Student: The target is the cytotoxic translational repressor of a toxin-antitoxin stability system from Nostocales.

Target sequence: MSYQVQVLSTAVQQIERLNSQVQQQVMKKLEDLASNPIPEGARNLAVGENLYLVVINEYRIVYHIQEQDLLITVTKVAHSQDY

Starting antibody Fv: VH: EVQLQESGPSLVKPSQTLSLTCSVTGDTSTSIRWSWIRKFPGNKLEYMGYIDYDGNTDYHPSLKSRISITRDTSKNQHYLQLSSVTTEDTATYYCANLGSFYWGEGTLVTVSA VL: DIVLTQSPATLSVTPGDSVSLSCRASQSVSDLLHWYQQKSHESPRLLIKYATTLQSGIPSRFSGSGSGTDFTLSINSVETEDFGMYFCQQGYSDLLTFGGGTKLEIK

The two are predicted to dock like this:
């Protein structure tokens, strides 16, 4: 079962600010989420809202899961120290 | 799925500007950087540079004085211009999105008097 | 610049042989190394991404291993459609680079 992954324009802009190494690691993580949307270590940020966070190095990826549509929407990619 | 197609002249004279267009179709929701790559005779690949969603560019240091990558988002196209070409610029040119591993079909450009 | 050195430059084999292709990076690229196949007059075809992950639609006779500086592409039981050029590419640095390639040809 594979989810479609889309990235909101604000998250695209956040990814663009990252160096190539981190961009590649983020892209790899997004591919993994398509196959396994709630991996070990994922945090549910709001119970009942299907909003999740995963960590890669010093960065956090925030995303929403729509199970009926098999859709993941990435809403934020930010350094852990930026909140 | 994303599809990329290069277009432009296949023959360019020395000292002129090589100009190519990349036309993009399909779902680009995960596409961040749009790149140009060329393959020389003898099978050496060279990354030339990119343009991103916000229009920022970054170029290979050896090409910085001669290269321009631009885009028209309303047409889903991005463009390569390489000025002051010599026969050493003869290559197959590809547009690509290397973050998502999409490549165009490539177009051979010959620089010859 | 991160230099990728591929060896051997040429492999001459008979269909059914198993082969390994090497890519060595001048500094660590973590697992951000990708393998492509390119046949004459075609665009590069992704085989292995992130050192070890087989791309969807690529036959399972292809596999990748390694991390850091030493990487290997393996082809178990070469088929006639496998002849062509093979390139590694690193995505670790802002200046992306490719290896010089290995030509896989029929003996």
């Amino acid at each position: 079962m594979s989810y479609q992954v889309q990235v909101l324009s604000t998250a695209v802009q956040q990814i663009e600010r990252l160096n190539s190494q981190v961009q590649q690691q983020v892209m790899k993580k997004l591919e993994d989420l398509a196959s396994n949307p709630i991996p070990e270590g994922a945090r549910n940020l709001a119970v009942g809202e299907n909003l999740y966070l995963v960590v890669i190095n010093e960065y956090r990826i925030v995303y929403h899961i729509q199970e009926q549509d098999l859709l993941i929407t990435v809403t934020k990619v930010a350094h852990s120290q930026d909140y | 799925e994303v599809q990329l197609q290069e277009s432009g002249p296949s023959l360019v004279k020395p000292s002129q500007t090589l100009s190519l267009t990349c036309s993009v179709t399909g779902d680009t929701s995960t596409s961040i950087r749009w790149s140009w790559i060329r393959k020389f005779p003898g099978n050496k690949l060279e990354y030339m540079g990119y343009i991103d969603y916000d229009g920022n560019t970054d170029y290979h240091p050896s090409l910085k004085s001669r290269i321009s990558i631009t885009r028209d988002t309303s047409k889903n196209q991005h463009y390569l211009q390489l000025s002051s070409v010599t026969t050493e610029d003869t290559a197959t040119y590809y547009c690509a999105n290397l973050g998502s591993f999409y490549w165009g079909e490539g177009t051979l450009v010959t620089v010859s008097a | 610049d991160i230099v990728l050195t591929q060896s051997p430059a040429t492999l001459s084999v008979t269909p059914g042989d198993s082969v390994s292709l090497s890519c060595r990076a001048s500094q660590s690229v973590s697992d951000l190394l990708h393998w492509y196949q390119q046949k004459s007059h075609e665009s590069p075809r992704l085989l292995i991404k992130y050192a070890t992950t087989l791309q969807s639609g690529i036959p399972s006779r292809f596999s990748g291993s390694g991390s850091g500086t030493d990487f290997t592409l393996s082809i178990n039981s070469v088929e006639t459609e496998d002849f062509g050029m093979y390139f590694c590419q690193q995505g670790y640095s802002d200046l992306l680079t490719f290896g010089g390639g290995t030509k896989l040809e029929i003996k």

All structures and effects here are computed from predicted interfaces, not measured.

Numbering each chain sequentially, what do heavy D27E, D52Q and L98M do?

Tutor: The calculation strongly disfavors them. Heavy Asp27 originally hydrogen bonds to target Gln4, Asp52 lies against the like-charged target Glu16, and Leu98 grazes target Gln24. Removing a charge conflict seems sensible, but the variant cannot be placed reliably, so the cause is unclear.

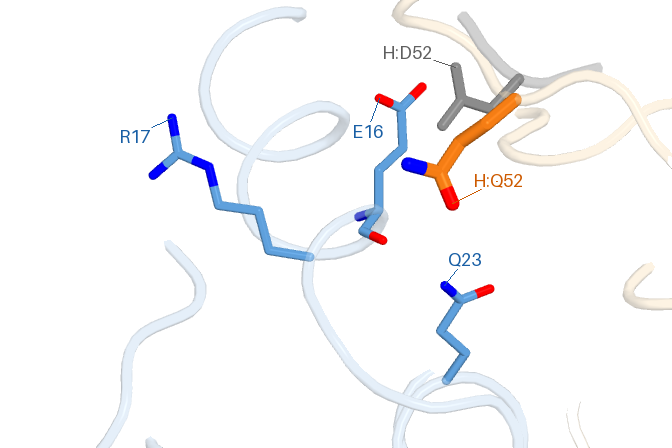
Heavy D52Q on the earlier pose near target Glu16, Arg17 and Gln23, with the old side chain gray, the new orange and the target blue. Dashes in these pictures mark polar contacts in a single prediction; the description keeps to bonds found in a majority of the models.

Student: What about heavy Y53R and L98F?

Tutor: They are inferior by the score. Heavy Tyr53, in CDR-H2, rests against target Ser9, Val12 and Gln13. Arginine may replace that broad ring poorly, though the new binding position is uncertain.

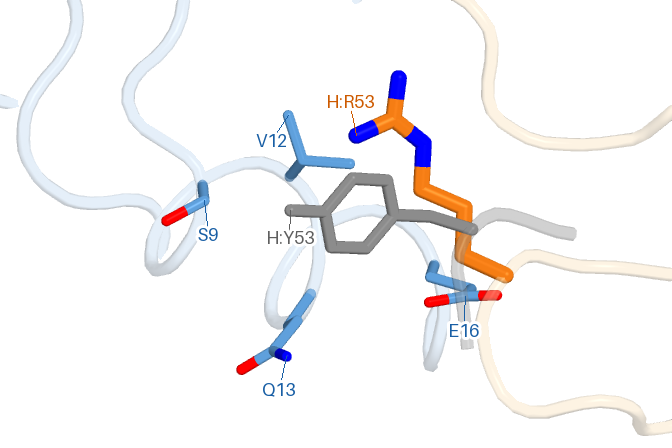
Heavy Y53R with target Ser9, Val12, Gln13 and Glu16.

Student: And heavy G99L with S100Q, in CDR-H3?

Tutor: These are predicted to stabilize the complex greatly, and both enter the current lead. The small original residues hardly reach the target helix. Now heavy Leu99 nestles against target Gln23, Gln24 and Met27, and heavy Gln100 meets Met27 too. Heavy Leu98 gains a backbone hydrogen bond to target Gln24, and heavy Thr30 reaches target Val7. The larger side chains probably bury previously unused surface, though their shares cannot be separated.

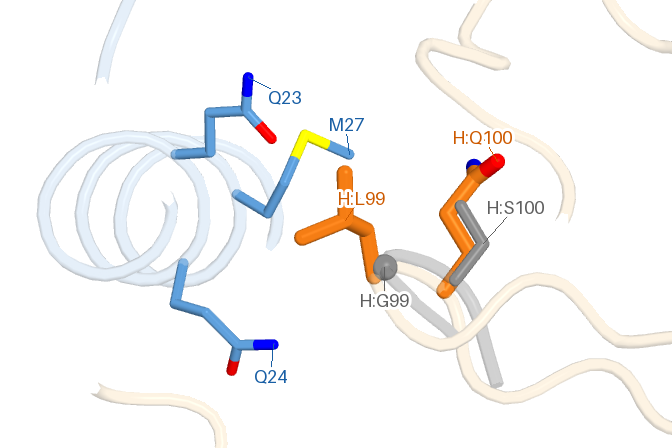
Heavy G99L and S100Q with target Gln23, Gln24 and Met27.

Student: How do heavy S29Q, Y53E and L98M compare with that lead?

Tutor: The predicted effect is strongly negative. Heavy positions 29 and 98 keep their contacts, but Glu53 loses target Ser9 and Gln13, while heavy Asp54 loses its hydrogen bonds to target Gln13 and Glu16. Trading a ring for another acid near Glu16 plausibly unsettles the loop.

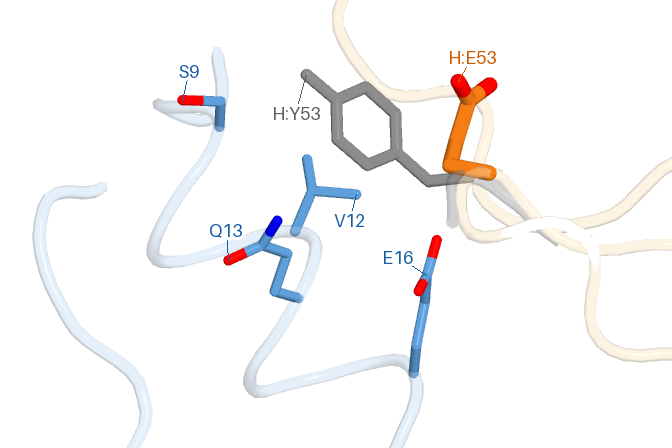
Heavy Y53E with target Ser9, Val12, Gln13 and Glu16.

Student: Suppose we combine heavy N56D and light Y50L.

Tutor: That is expected to hurt badly, and no dependable pose emerges. Heavy Asn56 skims target Glu16, which could repel an aspartate. Light Tyr50 lies against target Lys28, whose long side chain leucine might cover less well.

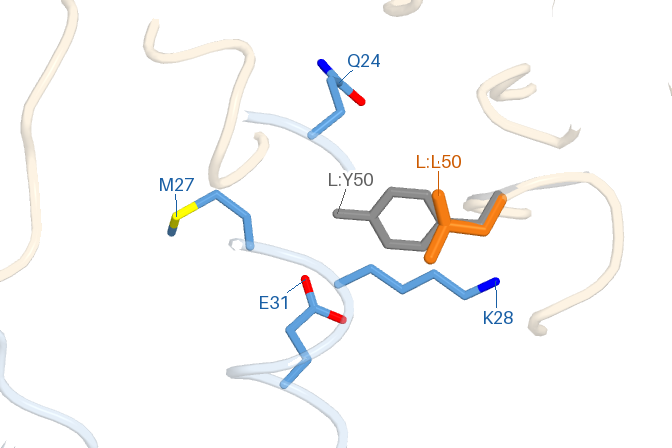
Light Y50L on the earlier pose near target Gln24, Met27, Lys28 and Glu31.

Student: What happens with heavy Y53N and light G91R?

Tutor: The calculation disfavors the pair. Light Arg91 reaches further than glycine, hydrogen bonding to target Gln23 and the Ser20 backbone. However, heavy Asn53 keeps only its backbone bond to target Glu16, and heavy Asp54 lets go of target Gln13. The new bonds apparently cannot repay the lost packing.

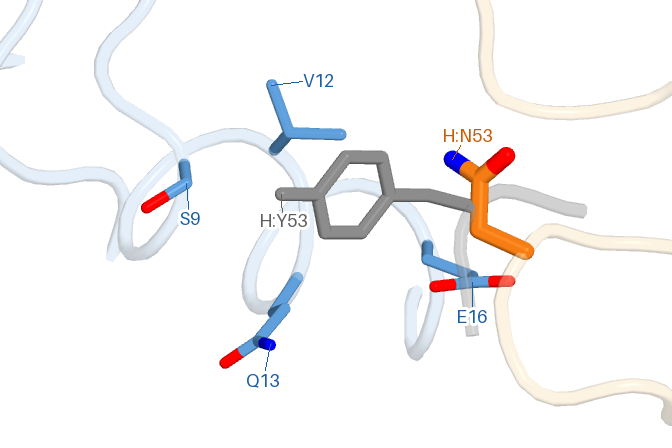
Heavy Y53N with target Ser9, Val12, Gln13 and Glu16.

Student: Consider heavy D54Y and L99H with light D31Q.

Tutor: They are far inferior by the score. The antibody shifts: heavy position 54 leaves target Gln13 and Glu16 for a patch including Val5, Val7 and Leu30, and heavy His99 moves to target Ser9, Val12 and Gln13. Light Gln31, being neutral, cannot keep the salt bridge to target Lys28. The rearrangement obscures each mutation's role.

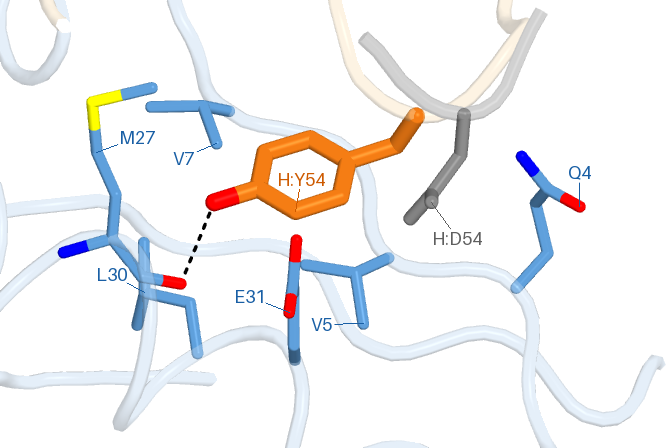
Heavy D54Y, with the old binder laid onto the new pose, near target Val5, Val7, Leu30 and Glu31.

Student: What about heavy D54S and L99G?

Tutor: These are predicted to destabilize the complex severely. Heavy Gly99 gives up leucine's contacts with target Gln23, Gln24 and Met27, while heavy Ser54 ends up bonding to target Gln4 and Val5, away from Glu16. Leucine may help hold the antibody in place.

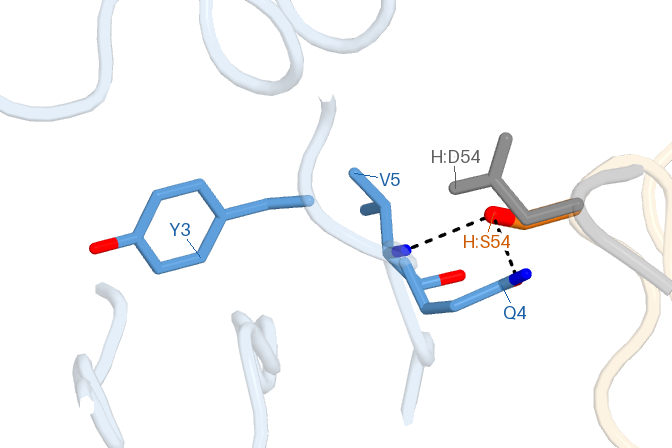
Heavy D54S, with the old binder laid onto the new pose, near target Tyr3, Gln4 and Val5.

Student: And heavy I32V, N56S and L99M?

Tutor: The expected harm is large. Valine shortens heavy Ile32, which fits against target Val12, Ile15 and Glu16, and methionine replaces the branched heavy Leu99 with a more flexible chain. Both patches might loosen, but the pose is too uncertain to tell.

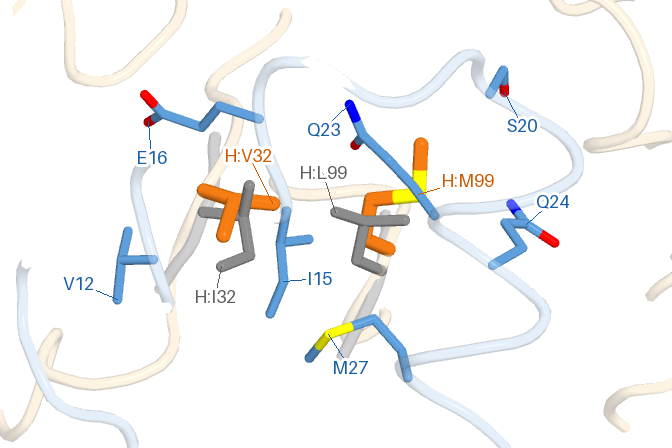
Heavy I32V and L99M with target Val12, Ile15, Glu16, Gln23, Gln24 and Met27.

Student: How do heavy F101R and light K49R fare?

Tutor: They are heavily disfavored by the calculation. Light Arg49, in the framework, preserves lysine's salt bridge to target Glu31. Heavy Arg101 only brushes target Gln24, while heavy Leu99 loses target Met27 and heavy Leu98 loses its backbone bond. Heavy Phe101 makes no steady target contact, so it may instead support CDR-H3.

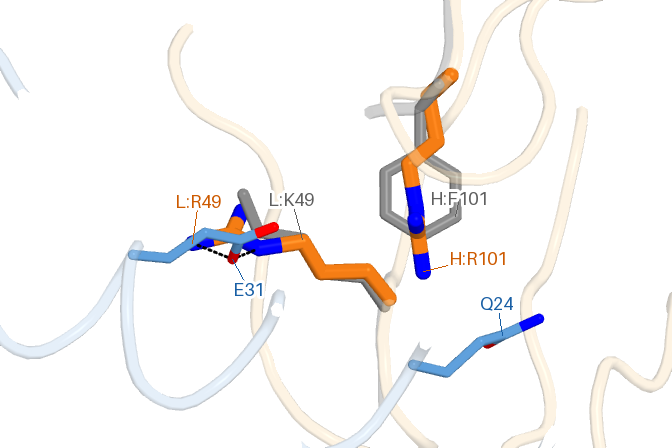
Light K49R and heavy F101R with target Gln24 and Glu31.

Student: Take heavy S29T with light G91R and D94L.

Tutor: The predicted effect is very negative, with no trustworthy placement. In the current lead, heavy Ser29 touches target Gln6, and light Asp94 hydrogen bonds to the side chain and backbone of target Ser20. Leucine's side chain cannot form such bonds, which may contribute.

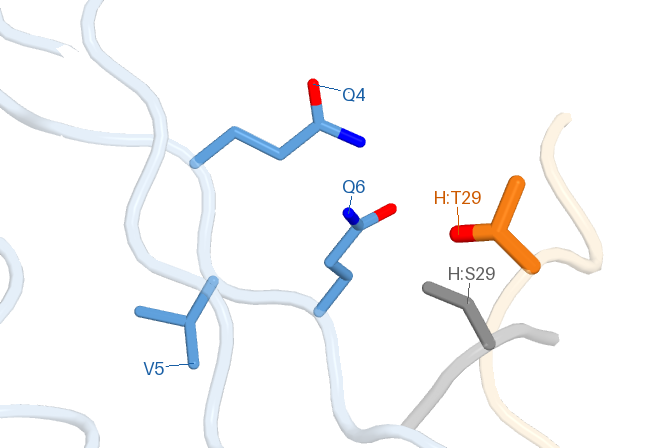
Heavy S29T on the earlier pose near target Gln4, Val5 and Gln6.

Student: What about heavy T30A and N56H with light H34T?

Tutor: The score is essentially unchanged, and the current lead stays. Heavy Ala30 retains little of threonine's contact with target Val5, Gln6 and Val7, heavy His56 makes no steady contact, and light Thr34 loses histidine's bond to target Gln24. Heavy Leu99 also slips off target Met27. The contacts do not explain why these losses cost so little.

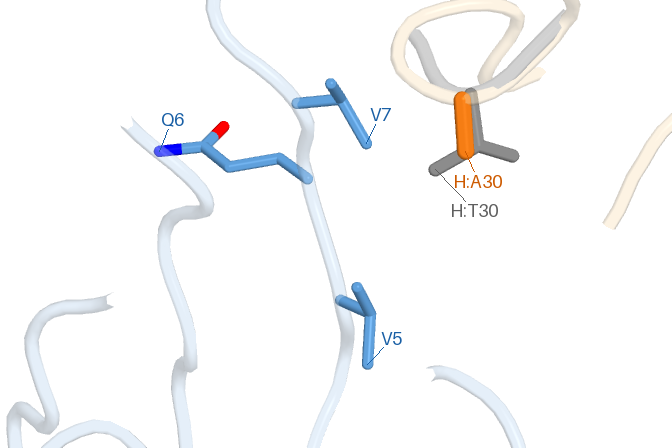
Heavy T30A with target Val5, Gln6 and Val7.

Student: And heavy I32M with light G91S and S93I?

Tutor: They are expected to hurt. Heavy Met32 keeps isoleucine's partners and adds target Met27, light Ser91 bonds to target Ser20 and Gln24, and light position 93 remains marginal. Yet heavy Arg33 loses its hydrogen bonds to target Ser20 and Gln23, which may outweigh the gains.

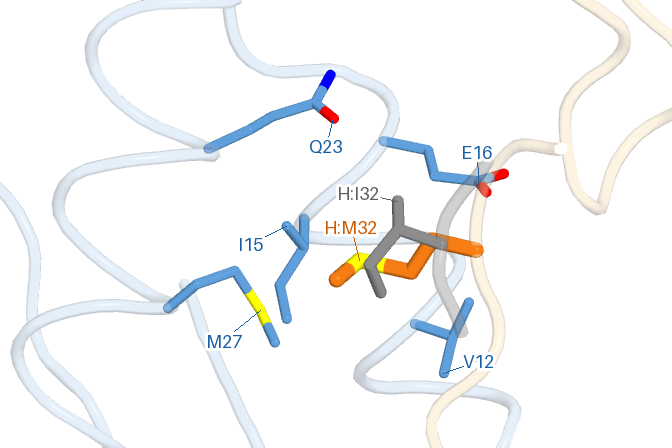
Heavy I32M with target Val12, Ile15, Glu16, Gln23 and Met27.

Student: What follows from heavy S29F and light Y50E?

Tutor: A large predicted destabilization, without a credible pose. Phenylalanine might crowd target Gln6, where heavy Ser29 sits. Light Glu50 could attract target Lys28, but it sacrifices the ring lying against that lysine and adds an acid near target Glu31.

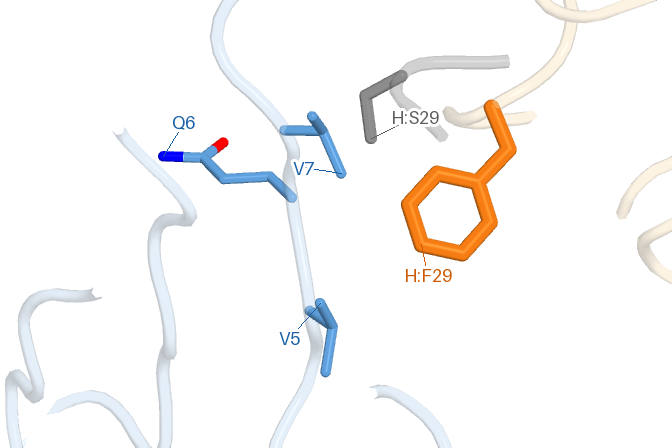
Heavy S29F on the earlier pose near target Val5, Gln6 and Val7.

Student: Suppose heavy D54S and L99G come with light S93N.

Tutor: The result is far inferior by the score. The pose changes, with heavy Ser54 again at target Gln4 and Val5, and light position 93 moving from target Ser20 to Ser9. That new backbone bond apparently cannot replace the lost heavy Leu99 packing and CDR-H2 contacts.

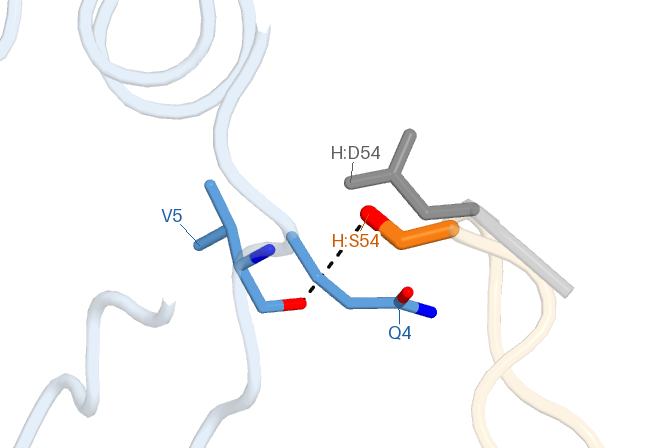
Heavy D54S, with the old binder laid onto the new pose, near target Gln4 and Val5.

Student: How about heavy T30W, I32F and D54N?

Tutor: The predicted effect is about neutral, so none is kept. Heavy Trp30 holds target Gln6 and Val7 but not Val5, and Phe32 extends to target Met27. Heavy Asn54 keeps target Gln13 while shedding both the charge conflict and the contacts with Glu16. Target Ser20 loses bonds from heavy Arg33 and light Asp94 but gains others from the light backbone. These changes seem to cancel.

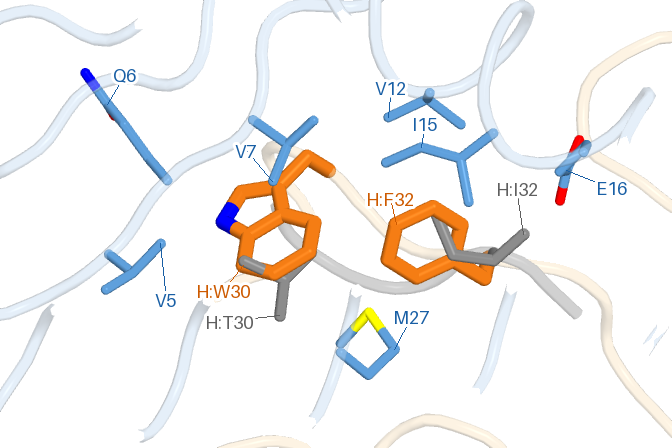
Heavy I32F and T30W with target Val5, Gln6, Val7, Val12, Ile15, Glu16 and Met27.

Student: And heavy D52S, D54S and N56R?

Tutor: The calculation favors them, and all three join the current lead. Two aspartates beside target Glu16 become serines that hydrogen bond to it, plausibly turning repulsion into attraction, although the target Gln13 contact at heavy position 54 goes. Heavy Arg56 sits near the like-charged target Arg17, so its contribution is doubtful. Heavy D54S also appeared in disfavored rounds, but there it always came with L99G.

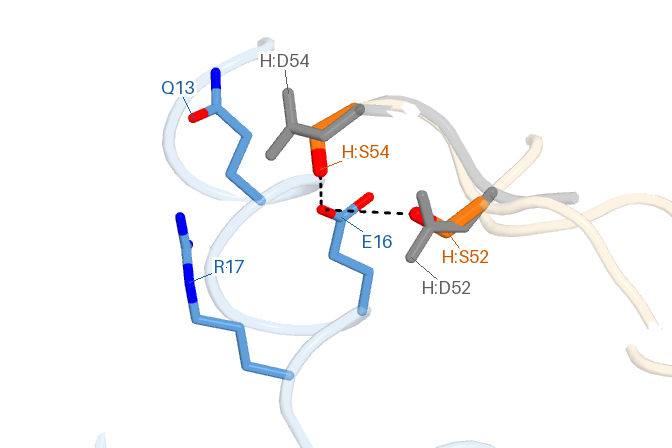
Heavy D54S and D52S with target Gln13, Glu16 and Arg17.

Student: What do heavy Y53R and L98F do in this background?

Tutor: They are expected to hurt considerably. Heavy Arg53 retains only target Val12, losing Ser9, Gln13 and the backbone bond to Glu16, and heavy Ser52 no longer presses against Glu16. Heavy Phe98, like leucine, just grazes target Gln24, so the missing tyrosine is the likelier cause.

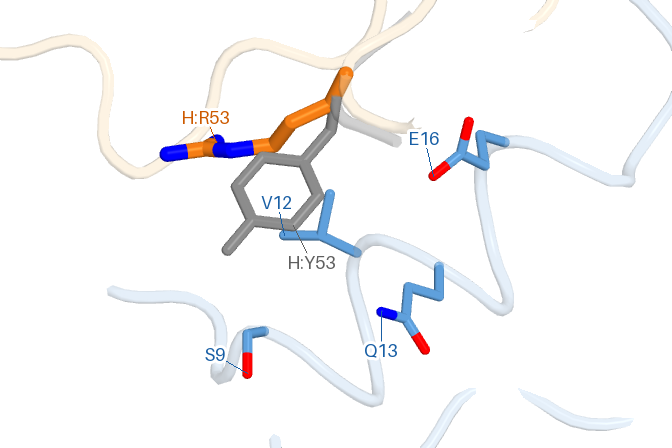
Heavy Y53R with target Ser9, Val12, Gln13 and Glu16.

Student: Which design comes out best overall?

Tutor: The one carrying heavy D52S, D54S, N56R, G99L and S100Q. It is far superior to the start by the score, with a confidently predicted interface.

Final sequence: VH: EVQLQESGPSLVKPSQTLSLTCSVTGDTSTSIRWSWIRKFPGNKLEYMGYISYSGRTDYHPSLKSRISITRDTSKNQHYLQLSSVTTEDTATYYCANLLQFYWGEGTLVTVSA VL: DIVLTQSPATLSVTPGDSVSLSCRASQSVSDLLHWYQQKSHESPRLLIKYATTLQSGIPSRFSGSGSGTDFTLSINSVETEDFGMYFCQQGYSDLLTFGGGTKLEIK

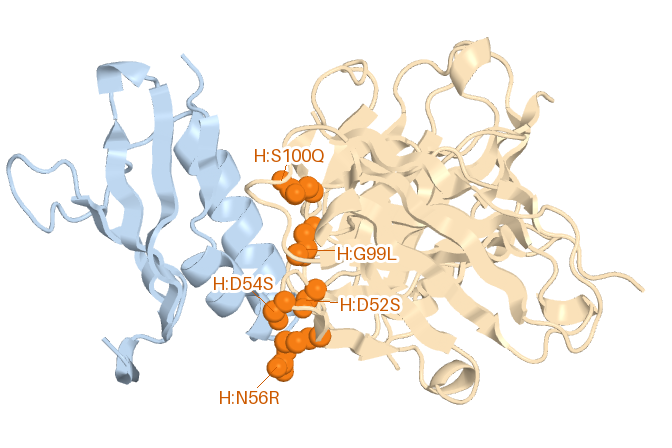
The whole final complex, with the target pale blue, the binder pale orange and side chains that differ from the start as orange spheres.

Student: What does this target want from a binder?

Tutor: The predictions favor close packing on its helices: leucine and glutamine at heavy 99 and 100 over the target's Gln23, Gln24 and Met27 patch, a hydrophobic side chain at heavy 32 against target Val12 and Ile15, and tyrosine at heavy 53 across target Ser9, Val12 and Gln13. Beside target Glu16, they favor small, neutral hydrogen bond donors at heavy 52 and 54.

The best model also keeps heavy Arg33 bonded to target Ser20 and Gln23, light Asp94 to target Ser20, and light Leu32 and Tyr92 against target Gln21. Light Asp31 and Tyr50 meet target Lys28, and light Lys49 pairs with target Glu31. Heavy position 30 and light position 34 appear more tolerant.

The predictions argue against acids near target Glu16, against replacing heavy Tyr53, Leu99 or Phe101 or light Tyr50, and against gaining contacts at the cost of established ones. Because every round combines mutations, these preferences for individual positions remain inferences.